Designing a minibinder against a flavin reductase like domain-containing protein

The target is a flavin reductase like domain-containing protein, with the sequence: MSQFATGVTVITTIDDQGEPHAMTANSFTSVCLDPPTVLVCVGHSTHTFGFLEKVGRFGVNILGQDQEAVGAYFALRPEAREGGVDYSYSVSGNGLPVLENSMVFMSCEVIGAHVYGDHTVYLGEVKEVRQNEHAVKPLMFFRSRWYHPDGG

The starting binder, which serves as the first parent sequence, is: HHGDEDGELTISELIEIYEAQVELMRLQYEIKKENPSSSESSNKLAKQFLLAMLELYYYFFEELLEEADDEDAEDILEQMDVIEDFMEEVASN

Modelled complex:
Amino acid sequence: MSQFATGVTVITTIDDQGEPHAMTANSFTSVCLDPPTVLVCVGHSTHTFGFLEKVGRFGVNILGQDQEAVGAYFALRPEAREGGVDYSYSVSGNGLPVLENSMVFMSCEVIGAHVYGDHTVYLGEVKEVRQNEHAVKPLMFFRSRWYHPDGG
Amino acid sequence: HHGDEDGELTISELIEIYEAQVELMRLQYEIKKENPSSSESSNKLAKQFLLAMLELYYYFFEELLEEADDEDAEDILEQMDVIEDFMEEVASN
């Protein structure tokens, strides 16, 4: 839940079988440039937490404006994901799923994991950046999440 | 109406937050320029990362522009110009 405009990100990793796993998050932030480092917060109740603890690497996919359905789909718990969503992925140089048509993909290796309450803060060192060749405006959550049509 | 009124930021407050983030990126860039890595691939990666983040913040400001009053809109357009100039500087080095 964000009080200001943020990009919508999908965190990708692989499961115990080497299959793609994805979760929508808006806890992404950049940390520093040297080396390029990012931060994500992952709740202990998510499947993503278990896979990150084993795999130690993740992809950050900043979604484009036309990927609202993808963002909404991966925001659901895996058990609640019905009917699928139209998306495609490729594989990065170190085996991470890359969501196609996103604004930006970043391949990250976990270099720090810090437990706080029921979340772990993962520090990821960026090893690869893929920016979309076409000008793609990011998908953003802003103010529409705060609209509550109680009377509607 | 919103159920979380005291959590809502104004456009002006959002401008200040995004401005601070871009200024932090500028500081990090200037430090990197003075202390580059000996690895050419590491320097290239940092450049790619910075350009991607700057582009993201450019669009964050553009989104605010759609809802800004005239005074805030002027500030936003100035920051978008700052980001564009910064991106050009980064790309040329």

Every structure and outcome described here is a computational prediction, not a measurement.

The first design carries p.Leu56Asn. Leu56 lies in the binder's second helix and packs against target Ile62, Met103 and Pro138. The modelled interface deteriorates sharply, and the parent sequence is kept. Asn56 only grazes Ile62 and Met103, probably because a small polar amide is a poor substitute for leucine on a hydrophobic patch.

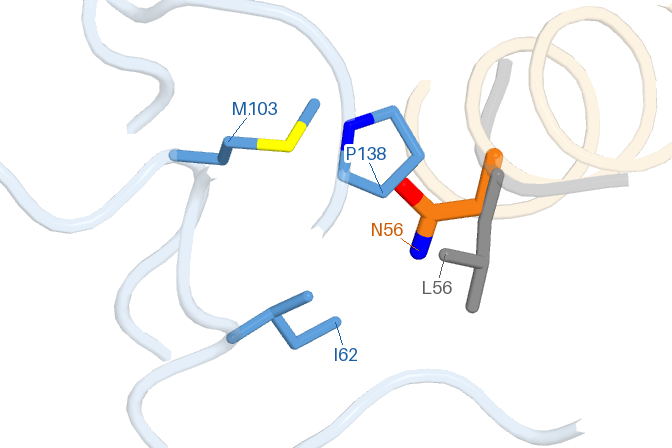
The p.Leu56Asn change beside target Ile62, Met103 and Pro138, with the old side chain gray, the new one orange and target residues blue. Throughout, dashed lines are the polar contacts of just the one model drawn; the description keeps to bonds found in a majority of the models.

Next comes p.Phe49Tyr + p.Tyr59Phe, both in the second helix. Phe49 sits among target Ser30, Pro36, Val38, Met106 and Val126, while Tyr59 rests on target Met103, Lys137 and Pro138. The modelled interface deteriorates, so neither change is retained. Phe59 keeps the same partners, and Tyr49 forms a hydrogen bond to Ser30. Burying a hydroxyl in this largely nonpolar pocket may cost more than the bond repays, although the two changes are not tested separately.

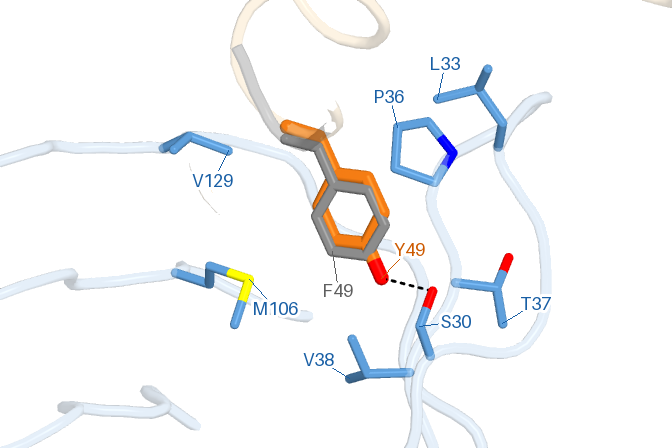
The p.Phe49Tyr change among target residues including Ser30, Pro36, Val38 and Met106.

The change p.Asn93Gln alters the binder's C-terminal residue, which has no lasting contact with the target. The modelled interface is essentially unchanged, and the parent sequence stays. Gln93 also finds no partner. A few contacts made by binder Leu9, Leu14 and Tyr18 drop out, for no evident reason.

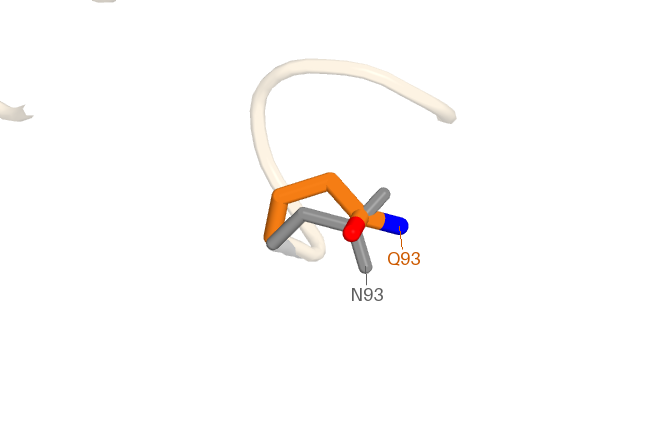
The p.Asn93Gln change, with no target residue near enough to be drawn.

In p.Met53Asp + p.Glu62Ala, both sites belong to the second helix. Met53 packs against target Phe28, Ser30 and Met106, and Glu62 forms a salt bridge with target Lys137. This pair makes the modelled interface deteriorate and is discarded. Asp53 hydrogen-bonds to Ser30 but gives up the methionine's packing, and Ala62 loses the bridge. A carboxylate is probably unwelcome beside Phe28 and Met106, though either loss could contribute.

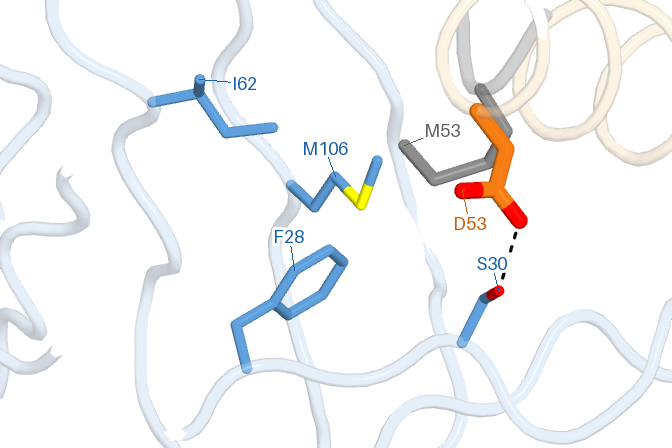
The p.Met53Asp change near target Phe28, Ser30, Ile62 and Met106.

Along the same helix, p.Ala46Ile + p.Phe60Ser replaces an alanine touching target Leu33 and a phenylalanine lying on target Thr6, Gly7 and Met140. The modelled interface improves, and this design becomes the parent sequence. Ile46 reaches across Leu33, Asp34 and Pro36, whereas Ser60 only brushes target Ala5 and Met140. The isoleucine plausibly fills space against the target loop, and removing the ring may relieve crowding, but the credit cannot be divided.

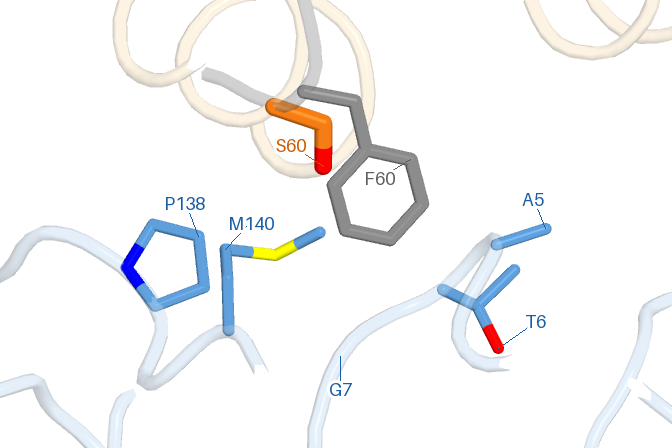
The p.Phe60Ser change beside target Ala5, Thr6, Gly7 and Met140.

The following design, p.Ser42Arg + p.Ala52Val, also alters the second helix. Ser42 has no stable partner, and Ala52 touches target Val104. Here the modelled interface improves, and both changes pass into the parent sequence. Arg42 forms a salt bridge with target Asp34 and packs on target Pro35, while Val52 contacts both Val104 and target Gln131. Charge pairing and fuller packing are both reasonable explanations, and this design does not distinguish them.

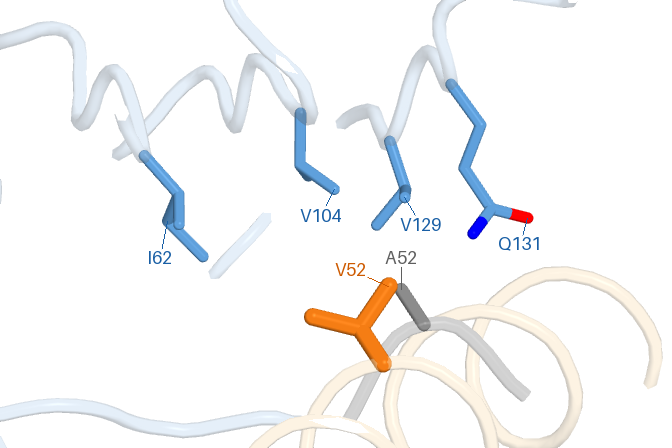
The p.Ala52Val change near target Ile62, Val104, Val129 and Gln131.

In the binder's N-terminal loop, p.Gly7Ala + p.Glu8Arg replaces a glycine whose backbone hydrogen-bonds to target Gln3 and a glutamate that forms a salt bridge with target Arg143. Little changes in the modelled interface overall, and the parent sequence stands. Ala7 hardly reaches Gln3, and Arg8 lies against Arg143 despite their like charges. Tolerance of this charge reversal suggests that the original bridge contributes little.

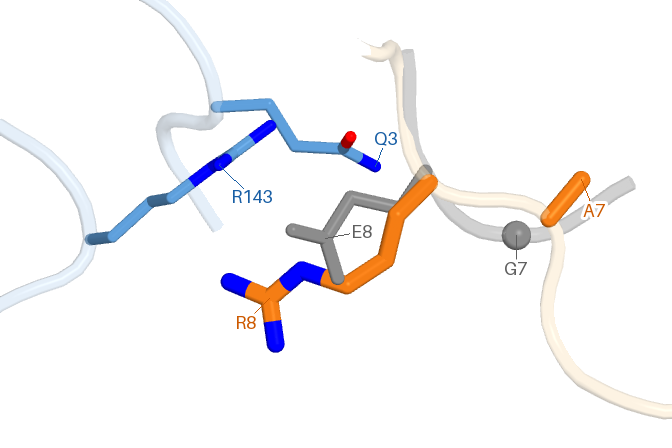
The p.Gly7Ala + p.Glu8Arg changes beside target Gln3 and Arg143.

The pair p.Gln28Glu + p.Ser60Ala involves both helices. Gln28, in the first, packs on target Leu33 and hydrogen-bonds to its backbone. In the current parent sequence, Ser60 does the same with target Ala5. The modelled interface holds steady, and the pair is not adopted. Glu28 preserves both interactions, while Ala60 keeps the packing without the hydrogen bond, so the serine hydroxyl appears dispensable.

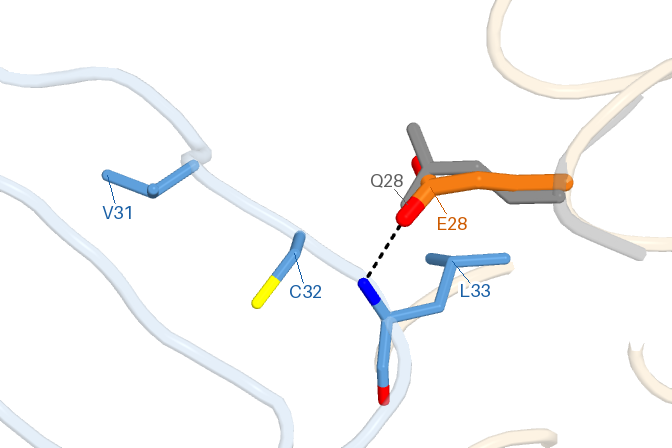
The p.Gln28Glu change beside target Val31, Cys32 and Leu33.

With p.Glu8Asp, the loop glutamate paired with target Arg143 is shortened by one methylene group. The modelled interface neither improves nor deteriorates, leaving the parent sequence in place. Asp8 loses the salt bridge and rests on target Gln3 instead, further evidence that this charge pair matters little.

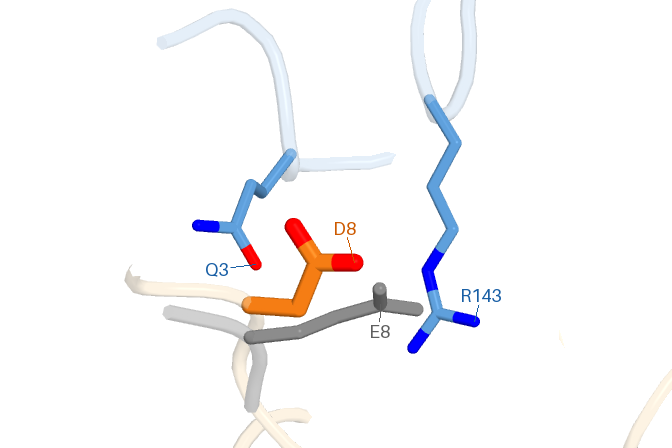
The p.Glu8Asp change near target Gln3 and Arg143.

Another design combines p.Tyr59Phe + p.Glu66Val in the second helix. Tyr59 now packs on target Lys137 and Pro138, and Glu66 has no persistent contact. The modelled interface stays much as it was, as does the choice of parent sequence. Phe59 retains both partners, and Val66 just skims target Tyr147. The hydroxyl at position 59 seems unnecessary, which points toward Tyr49 as the earlier liability, although the surrounding sequence differs.

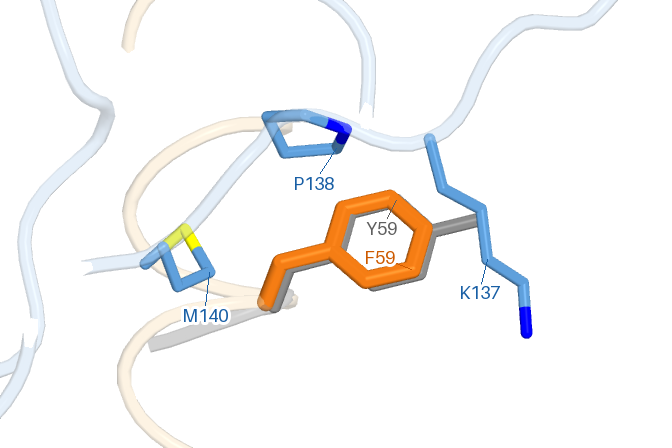
The p.Tyr59Phe change against target Lys137, Pro138 and Met140.

The design p.Glu8Pro + p.Tyr59Glu replaces the loop glutamate bridging to target Arg143 and the helical tyrosine resting on target Lys137 and Pro138. A large deterioration of the modelled interface follows, and both changes are dropped. Pro8 packs on target Gln3, but neighbouring binder Leu9 loses its backbone hydrogen bonds to Gln3 and Arg143, and binder Ile17 leaves target Phe4. Glu59 still touches Lys137 and Pro138 but forms no salt bridge. Since arginine and aspartate are tolerated at position 8, any harm there probably comes from proline constraining the backbone. Replacing the aromatic ring at 59 with a charge may also be responsible.

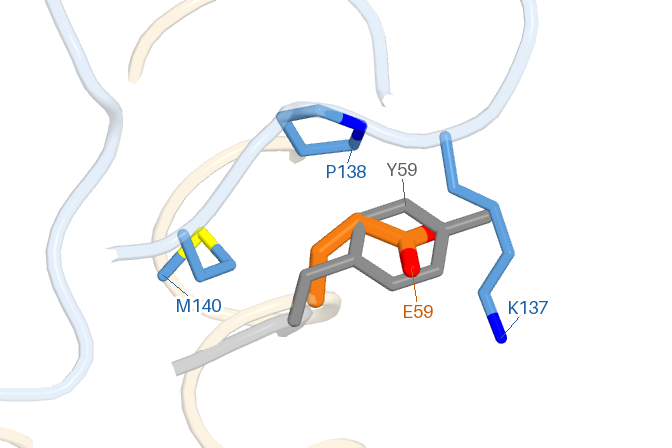
The p.Tyr59Glu change beside target Lys137, Pro138 and Met140.

In the second helix, p.Arg42His + p.Gln48Leu exchanges the arginine that engages target Asp34 and Pro35 and a glutamine that packs on target Val129. There is no appreciable change in the modelled interface, and the parent sequence is retained. His42 hydrogen-bonds to Asp34, and Leu48 still contacts Val129. A hydrogen bond may therefore suffice at 42, while the more hydrophobic residue at 48 brings no apparent advantage.

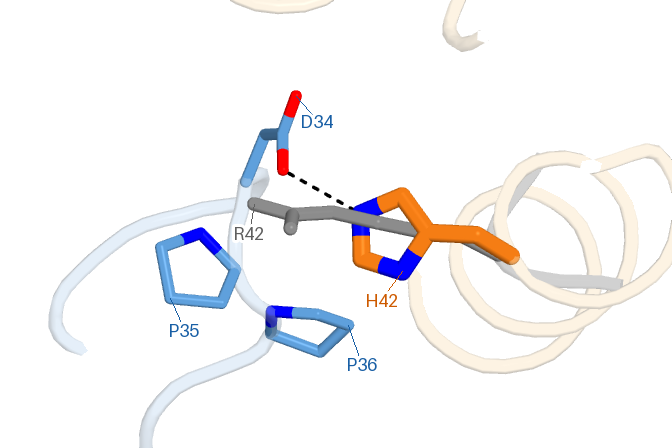
The p.Arg42His change next to target Asp34, Pro35 and Pro36.

The single change p.Glu63Val replaces a second-helix glutamate lying against target Ala5 and Met140. The modelled interface improves, giving a new parent sequence. Val63 keeps those contacts and adds target Phe142 and Tyr147, and binder Ile11 also settles on Phe142. Valine likely suits this hydrophobic, aromatic patch better than a carboxylate does. The gain comes despite the loss of salt bridges from binder Glu62 to target Lys137 and from binder Glu67 to target Arg143.

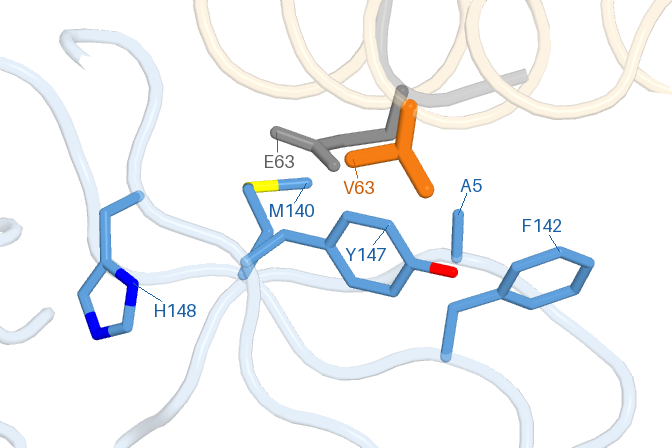
The p.Glu63Val change among target Ala5, Met140, Phe142 and Tyr147.

Two acidic residues are replaced in p.Glu8Asn + p.Glu62Ala. Glu8 pairs with target Arg143, whereas Glu62 now only brushes target Pro149. The modelled interface is about the same, and the parent sequence carries on. Asn8 makes glancing contact with target Gln3 and Arg143, and Ala62 has no steady partner. Neither charge seems needed here, but with the Lys137 bridge already gone, this does not settle the part Ala62 played alongside Asp53.

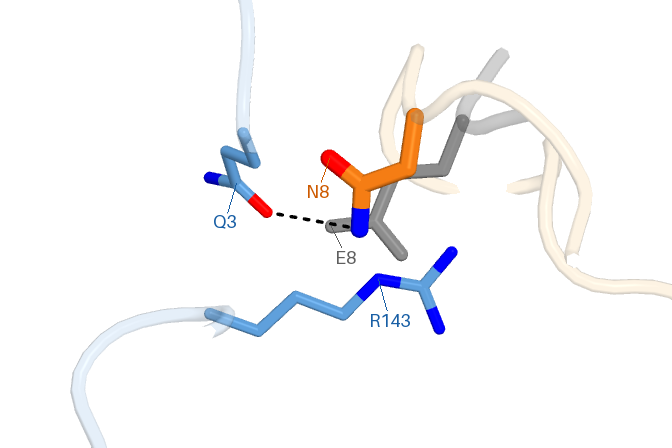
The p.Glu8Asn change near target Gln3 and Arg143.

Taken alone, p.Gln28Glu replaces the first-helix glutamine that packs on target Leu33 and hydrogen-bonds to its backbone. The modelled interface remains comparable, so Gln28 stays. Glu28 keeps both interactions and also touches target Cys32. Either side chain can accept a hydrogen bond, which may explain their equivalence.

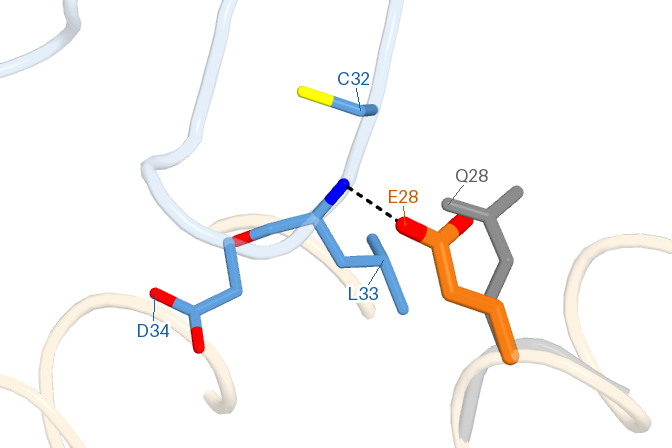
The p.Gln28Glu change alongside target Cys32, Leu33 and Asp34.

The best design overall carries p.Ser42Arg + p.Ala46Ile + p.Ala52Val + p.Phe60Ser + p.Glu63Val. Its modelled interface is confidently predicted and greatly improved over that of the starting binder.

Its sequence is: HHGDEDGELTISELIEIYEAQVELMRLQYEIKKENPSSSESRNKLIKQFLLVMLELYYYSFEVLLEEADDEDAEDILEQMDVIEDFMEEVASN

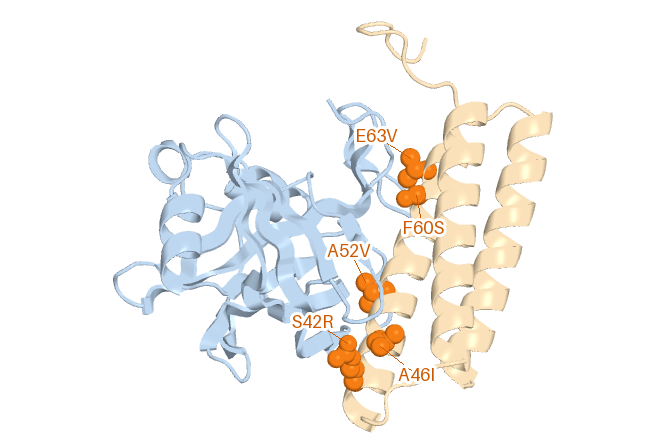
The final complex, with the target pale blue, the binder pale orange and the side chains that differ from the start shown as orange spheres.

For this target, the predictions favor a continuous hydrophobic face on the binder's second helix. Ile46 covers the target loop from Leu33 to Pro36, and Phe49 fills the pocket around target Val38, Met106 and Val126. Val52 meets target Val104, Met53 lies on target Phe28, and Leu56 packs against target Ile62 and Pro138. Position 63 is better served by valine than by glutamate beside target Met140, Phe142 and Tyr147. Leu56 and Val63 have the most direct support, since each position is tested alone.

Around this core, the predictions favor an aromatic ring at binder position 59, a small side chain at 60, and arginine or histidine at 42 facing target Asp34. They also favor a binder N-terminal loop that lets Leu9 keep its backbone hydrogen bonds to target Gln3 and Arg143. Binder positions 8, 28, 48, 62, 66 and 93 allow some variety. The clearest thing to avoid is a small polar residue at 56. On the less certain evidence of paired changes, the predictions also disfavor a hydroxyl on the ring at 49, acidic residues at 53 or 59, and proline at 8.